# Designing a minibinder against a transposase domain

The target is the transposase IS204/IS1001/IS1096/IS1165 zinc-finger domain-containing protein of Syntrophobacterales bacterium CG_4_8_14_3_um_filter_49_14, possibly just one domain of it.

Target sequence: MQLKTILNRVQKHSSFVYTDVRFVEGDPDEIEIDIRPRRGSRATCSGCGRRGASYDTLPARRFQFVPLWGILVFFVYPMRRVDCRRCGVTVEQVPWAEGKSPITTSYAWFLAG

Starting binder, 75 residues: GSEEEALEELEIYKEELDKLIKEVAEKGGNRKEAKKVIRAIMKILKENEEEDYFDELKALAANAIVTLIVLAQNQ

Structure prediction before any mutation:
Amino acid sequence: MQLKTILNRVQKHSSFVYTDVRFVEGDPDEIEIDIRPRRGSRATCSGCGRRGASYDTLPARRFQFVPLWGILVFFVYPMRRVDCRRCGVTVEQVPWAEGKSPITTSYAWFLAG
Amino acid sequence: GSEEEALEELEIYKEELDKLIKEVAEKGGNRKEAKKVIRAIMKILKENEEEDYFDELKALAANAIVTLIVLAQNQ
């Protein structure tokens, strides 16, 4: 896979941005990466897949990614709830995780562009 | 510094981060090389933690580190 293709996938996060990174020394070492919604983006309802009005923002949650050579990698993101006309108040769907799983897949953090 | 000076510094760091990513990519996305570069990026952040542009630098570094992690997994 060529660098340009990888960069385009990472940089095509039209709805989300990476805003911070922290290295935490430990056994094992950890990297935390903050994700936040892009300004003006709307949350996707996990129930029906439509975008809806924001209802609120929950406390930040850690999503563990596959370890990288003895370094744990986490995305840290405060989930939004959506006031969905069809589904009521639901937690948003995000591209790096499925359902309530605390673990991402490598495909998920391309943020389906 | 002024906002203009901060923007100039951020552009310099963006070019440096892009160069580091390209070096790892030219070596085939080697996991060992990506780890070295991630540590170098964290050193850059530590050296600049008192700067007015630190929050912006953190965002640039985060984007670079995610790129490196993705690159290393698609060898």

The site combines target strands and loops, with hydrophobic residues such as V21, F23, F65, L68 and W69 alongside the acidic D20 and D29. The binder meets it with its second and third helices. All structures and binding outcomes here are computed, not measured.

Each mutant is made from the running best and compared with it. Changes are always in the binder, and target residues are marked as such.

## 1. K35R and Q73E

K35, in helix 2, lies against target W69 and I71 and hydrogen-bonds to the W69 backbone. Q73, in helix 3, touches target F65. What happens when they become arginine and glutamate?

Prediction: The modelled interface deteriorates, and the starting design stays. R35 keeps the lysine's contacts, while E73 trades target F65 for Y107. Binder V70 gains target L111, and binder I65 loses target V21. The lost hydrophobic contacts may matter, but neither change can be blamed alone.

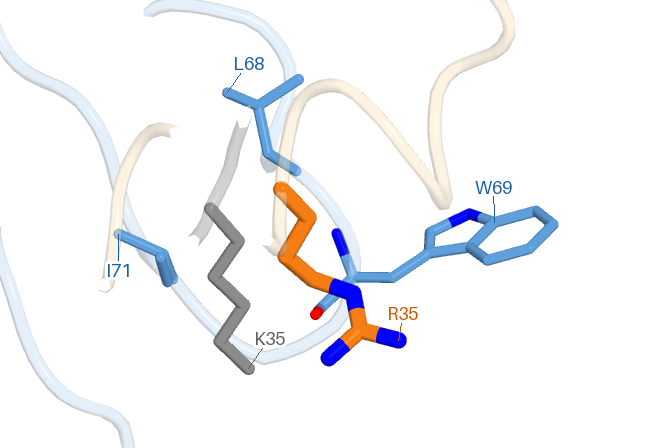
K35R beside target L68, W69 and I71, with the old side chain gray, the new one orange and target residues blue. Throughout, dashed lines are the polar contacts of just the one model drawn; the description keeps to bonds found in a majority of the models.

## 2. E15K

E15, in helix 1, has no lasting contact with the target. Does reversing its charge matter?

Prediction: The change is computed to be neutral and is not kept. K15 finds no steady partner either, probably because it sits too far from the site.

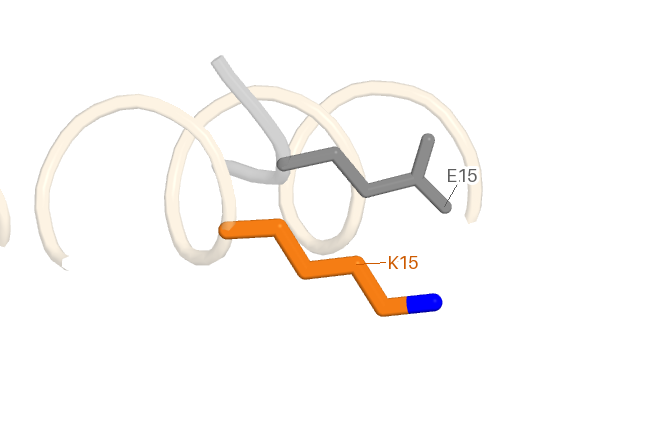
E15K, with no target residue near enough to show.

## 3. K58Y

K58, in helix 3, rests against target D20 and forms a salt bridge with it. How does tyrosine fare here?

Prediction: The mutant is far less likely to bind, by the model, and is dropped. It cannot be placed reliably on the target, so there are no contacts to interpret. A bulky, rigid ring may fit poorly here.

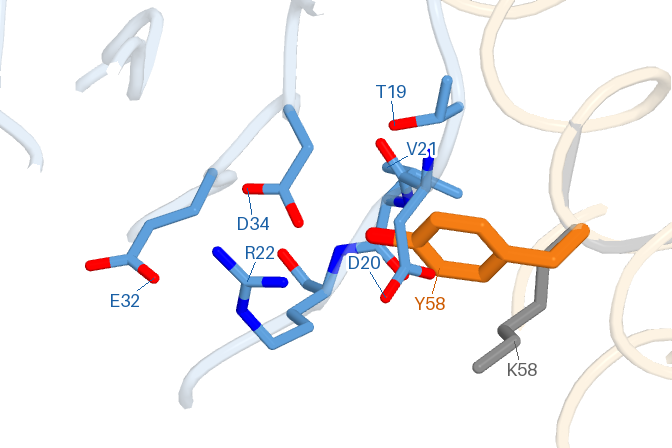
K58Y laid onto the earlier design's pose, near target T19, D20, V21 and R22.

## 4. K58L

What if the same lysine, paired with target D20, becomes leucine?

Prediction: The change is predicted to boost binding greatly, and this mutant becomes the running best. L58 gives up the salt bridge and lies along target strand residues T19, D20 and V21.

The whole binder shifts. Its V24, R31 and A34 gain target W69, I71 and L68, respectively, while its K35 loses the backbone hydrogen bond and its A62 and I65 leave target V21. A medium-sized aliphatic side chain seems to suit this strand better than a charge or a ring, and some of the gain may come from the new pose.

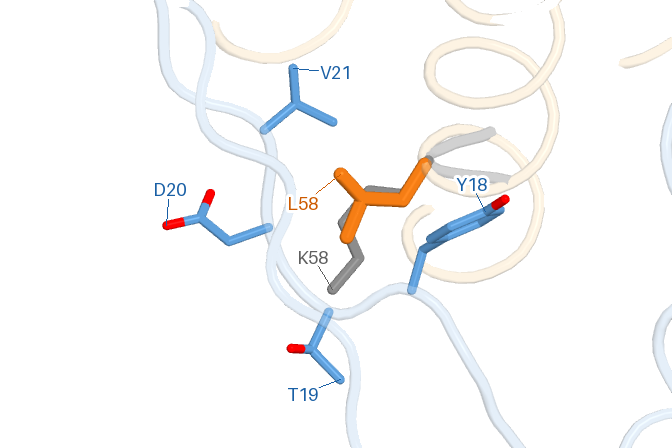
K58L with the old binder laid onto the new pose, beside target Y18, T19, D20 and V21.

## 5. L68F and I69V

In helix 3, binder L68 touches the target's own L68, and binder I69 touches target L68 and V73. What comes of enlarging the first to phenylalanine and trimming the second to valine?

Prediction: The modelled interface improves, and both changes join K58L in the running best. F68 reaches target L68 and W69, while V69 settles against target F65, V66 and L68. Among other adjustments, the backbone of binder G29 gains a hydrogen bond to target W69 as binder Q75 loses one. A ring beside a smaller branched residue plausibly matches this hydrophobic loop better, though the credit belongs to the pair.

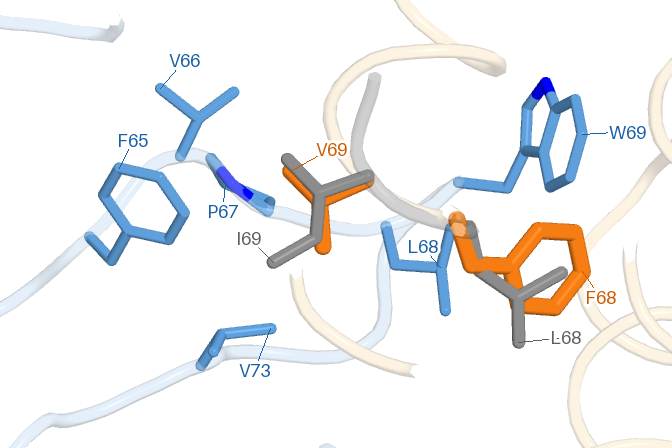
L68F and I69V among target F65, V66, P67, L68, W69 and V73.

## 6. E3D

E3, early in helix 1, has no steady target partner. What does shortening it to aspartate do?

Prediction: Computed binding is about the same, so E3 stays. D3 keeps the charge and also lacks a partner. Binder N63 loses its packing against target A112 at no evident cost.

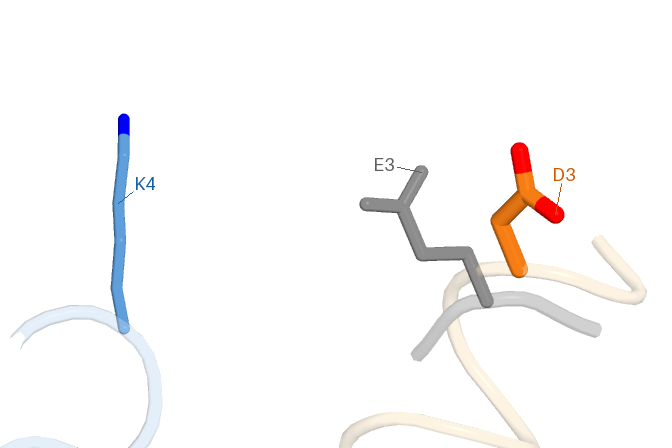
E3D near target K4.

## 7. D18A and N30S

D18, in helix 1, makes no lasting target contact, and the binder's loop residue N30 only grazes target W69. Do alanine and serine make a difference?

Prediction: The pair is computed to be neutral and is left behind. A18 remains out of contact and S30 still only grazes target W69, suggesting that both positions are peripheral.

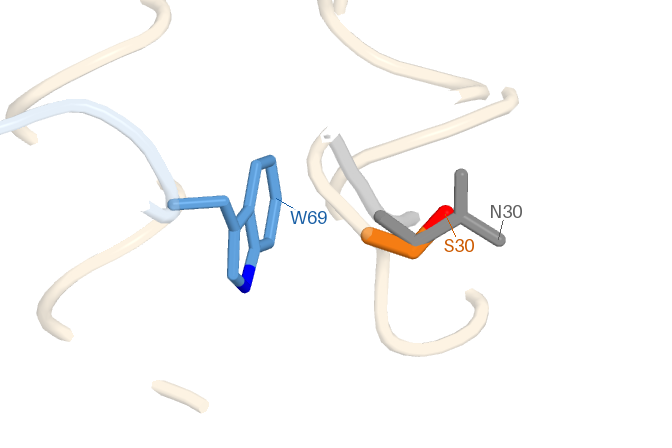
N30S beside target W69.

## 8. D18A and N63R

N63, in helix 3, lies against target A112 and hydrogen-bonds to its backbone. What happens with arginine here, together with alanine at the noncontacting D18?

Prediction: The mutant is about as likely to bind, by the model, and the running best stands. R63 bonds instead to the backbone of target L7 and touches target V10, Q11 and Y18, while A18 meets target L3. Binder L7 and E56 lose contacts, so gains and losses may cancel.

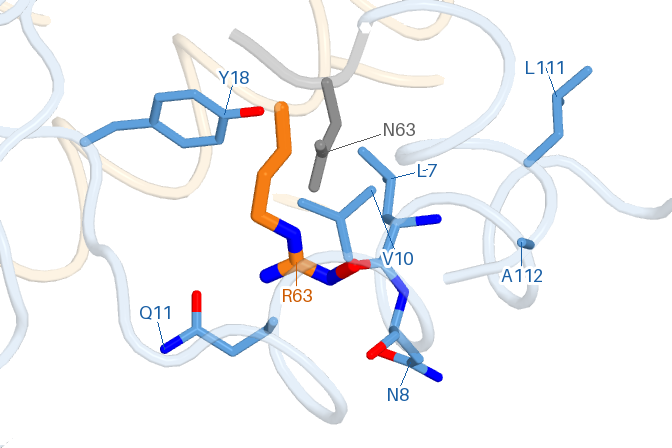
N63R among target L7, V10, Q11, Y18 and A112.

## 9. K35D

In the running best, K35 forms salt bridges with target E25 and D29 and also touches target F23 and I71. What does aspartate do in its place?

Prediction: The change is predicted to impair binding severely and is discarded. D35 loses both bridges and puts a negative charge close to target D29. Repulsion, along with the loss of lysine's long packing surface, is the likely cause.

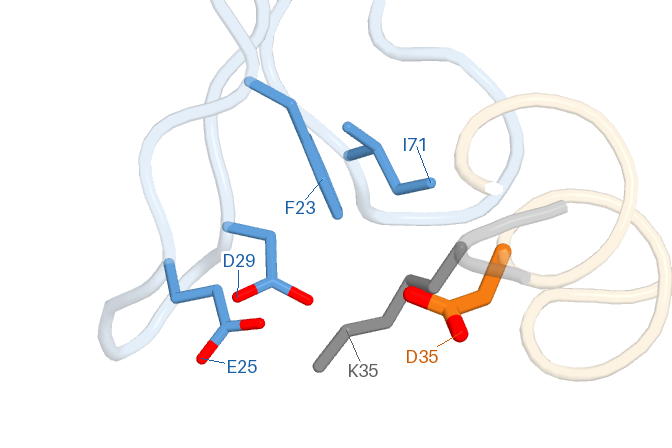
K35D near target F23, E25, D29 and I71.

## 10. K35Y and M42E

K35 pairs with target E25 and D29, while M42, further along helix 2, covers target V21 and F23. How do tyrosine and glutamate compare?

Prediction: The pair is computed to be unfavorable and is not kept. Y35 hydrogen-bonds to target D29 and touches target I71, but cannot form salt bridges. E42 retains only target F23, and binder R31 loses its bridge to target D29. Weaker charge pairing and an acid on a hydrophobic patch could both contribute.

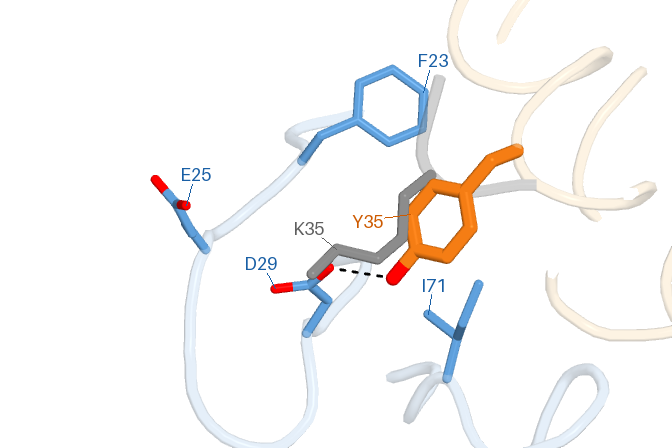
K35Y near target F23, E25, D29 and I71.

## 11. N30S and T67R

N30 skims target W69, and T67, in helix 3, hardly reaches target A112. What follows when they become serine and arginine?

Prediction: The modelled interface is no better or worse, and neither change is carried forward. S30 remains marginal, while R67 rests against target A112. Binder N63 loses its packing there and gains a hydrogen bond to the target L111 backbone, apparently an even exchange.

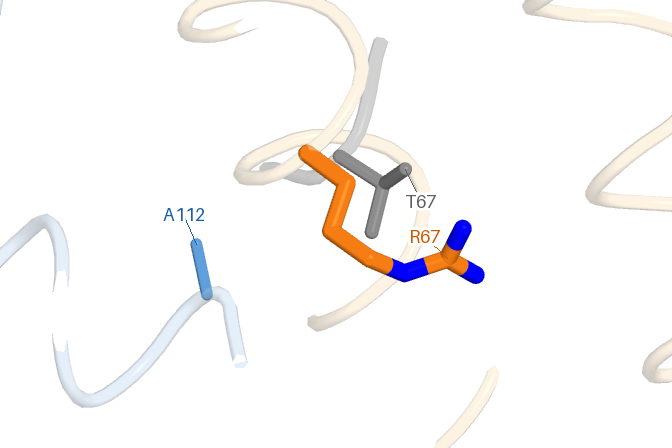
T67R beside target A112.

## 12. N63R and Q73H

N63 hydrogen-bonds to target A112. Q73 now touches target V66 and bonds to the backbone of target P67. What is the effect of arginine and histidine?

Prediction: Expected binding hardly moves, and the running best stays. R63 only brushes target V10, Y18 and L111, while H73 touches target V66 and T104. Both backbone hydrogen bonds disappear, which suggests that neither is essential.

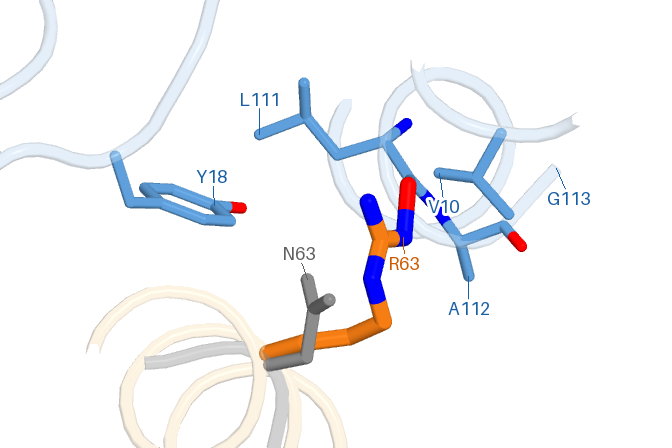
N63R near target V10, Y18, L111 and A112.

## 13. A72V

A72, late in helix 3, sits against target W69. What does the larger valine do?

Prediction: The change is computed to be neutral, so A72 remains. V72 touches target L68 as well as W69, but binder I38 loses target L68 and binder G29 loses its bond to target W69. The added bulk seems mostly to redistribute contacts.

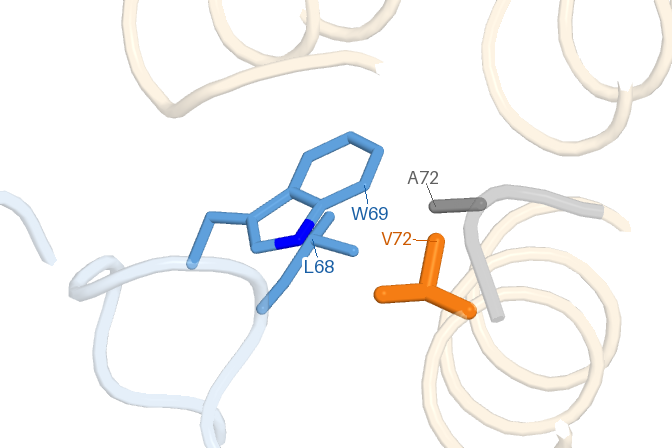
A72V beside target L68 and W69.

## 14. E11D

E11, in helix 1, makes glancing contact with target L3. Does a shorter acid alter anything?

Prediction: The mutant is about equally likely to bind, by the model, and is set aside. D11 has no steady partner, and binder L7 also leaves target L3. This edge of the site probably contributes little.

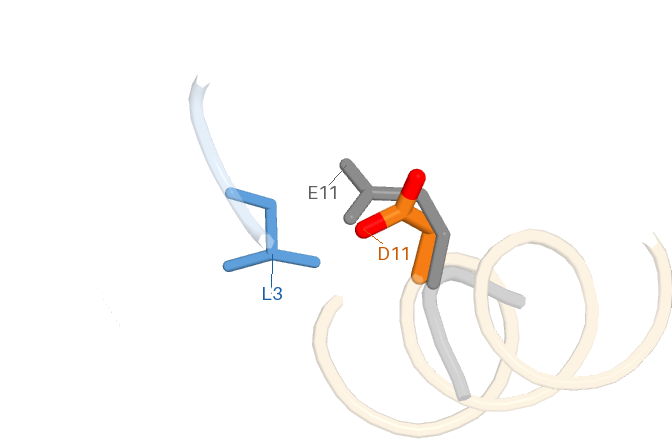
E11D near target L3.

## 15. R39I

R39, in helix 2, lies against target F23 and forms a salt bridge with target E25. How does isoleucine fare?

Prediction: Modelled binding holds level, and R39 is retained. I39 keeps the contact with target F23 but loses the bridge. That bridge appears dispensable, perhaps because binder K35 also pairs with target E25.

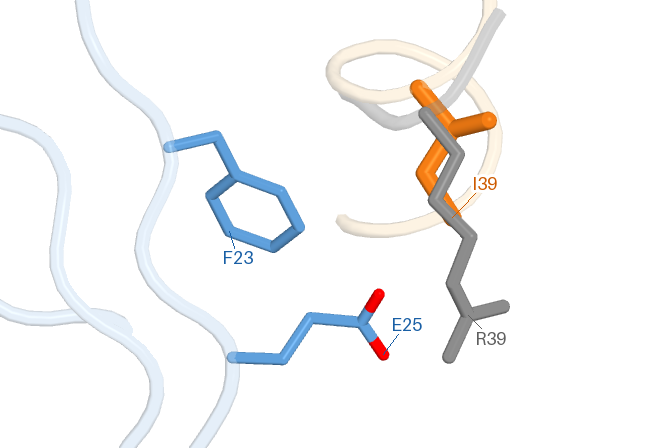
R39I beside target F23 and E25.

## 16. M42W and F68Y

M42 covers target V21 and F23, and F68 lies against target L68 and W69. What happens with tryptophan and tyrosine?

Prediction: The pair is predicted to diminish binding sharply and is dropped. No dependable pose emerges, so contacts cannot explain the result. Tryptophan may crowd the target strand, or the tyrosine hydroxyl may sit poorly against the hydrophobic loop, and the two effects cannot be separated.

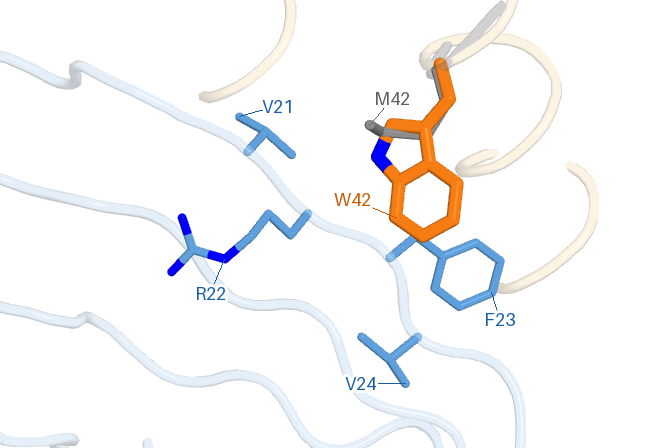
M42W laid onto the earlier design's pose, near target V21, R22, F23 and V24.

## 17. A72G

A72 touches target W69. What if glycine removes its methyl group?

Prediction: Computed binding is essentially unchanged, and the running best stands. G72 makes only faint contact with target W69. Since glycine, alanine and valine fare alike, this contact probably carries little weight.

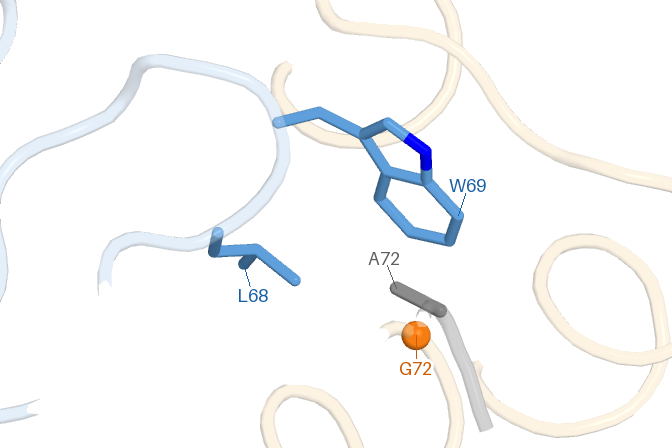
A72G beside target L68 and W69.

## The final design

The overall best is mutant 5, carrying K58L, L68F and I69V. By the model, it is far more likely to bind than the starting design, and its interface is predicted with confidence.

Final sequence: GSEEEALEELEIYKEELDKLIKEVAEKGGNRKEAKKVIRAIMKILKENEEEDYFDELLALAANAIVTFVVLAQNQ

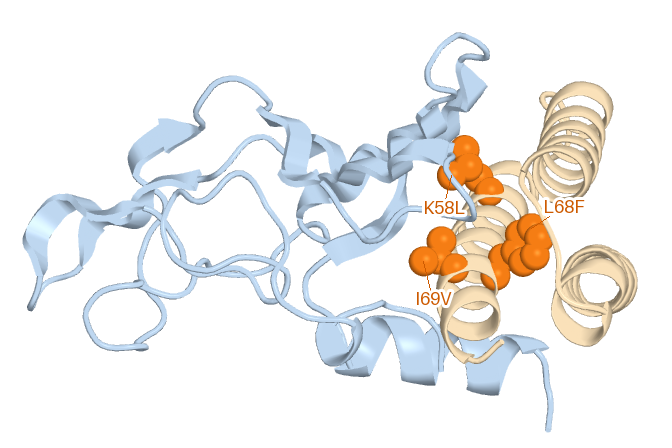
The whole final complex, with the target pale blue, the binder pale orange and the side chains changed by K58L, L68F and I69V as orange spheres.

## What this target wants from a binder

On binder helix 3, the predictions favor hydrophobic side chains of suitable shape. Position 58 does best with leucine against target T19 and D20, even at the cost of a salt bridge. Phenylalanine at 68 and valine at 69 are favored together against the target loop from F65 to W69.

On helix 2, they favor lysine at 35, within reach of target E25 and D29. Methionine at 42, over target V21 and F23, seems worth keeping, although its replacements appear only in pairs. The changes tried in helix 1 and at binder positions 30, 39, 63, 67 and 72 make little predicted difference.

The predictions argue most clearly against tyrosine at 58 and aspartate at 35. They also disfavor K35R with Q73E, K35Y with M42E and, especially, M42W with F68Y.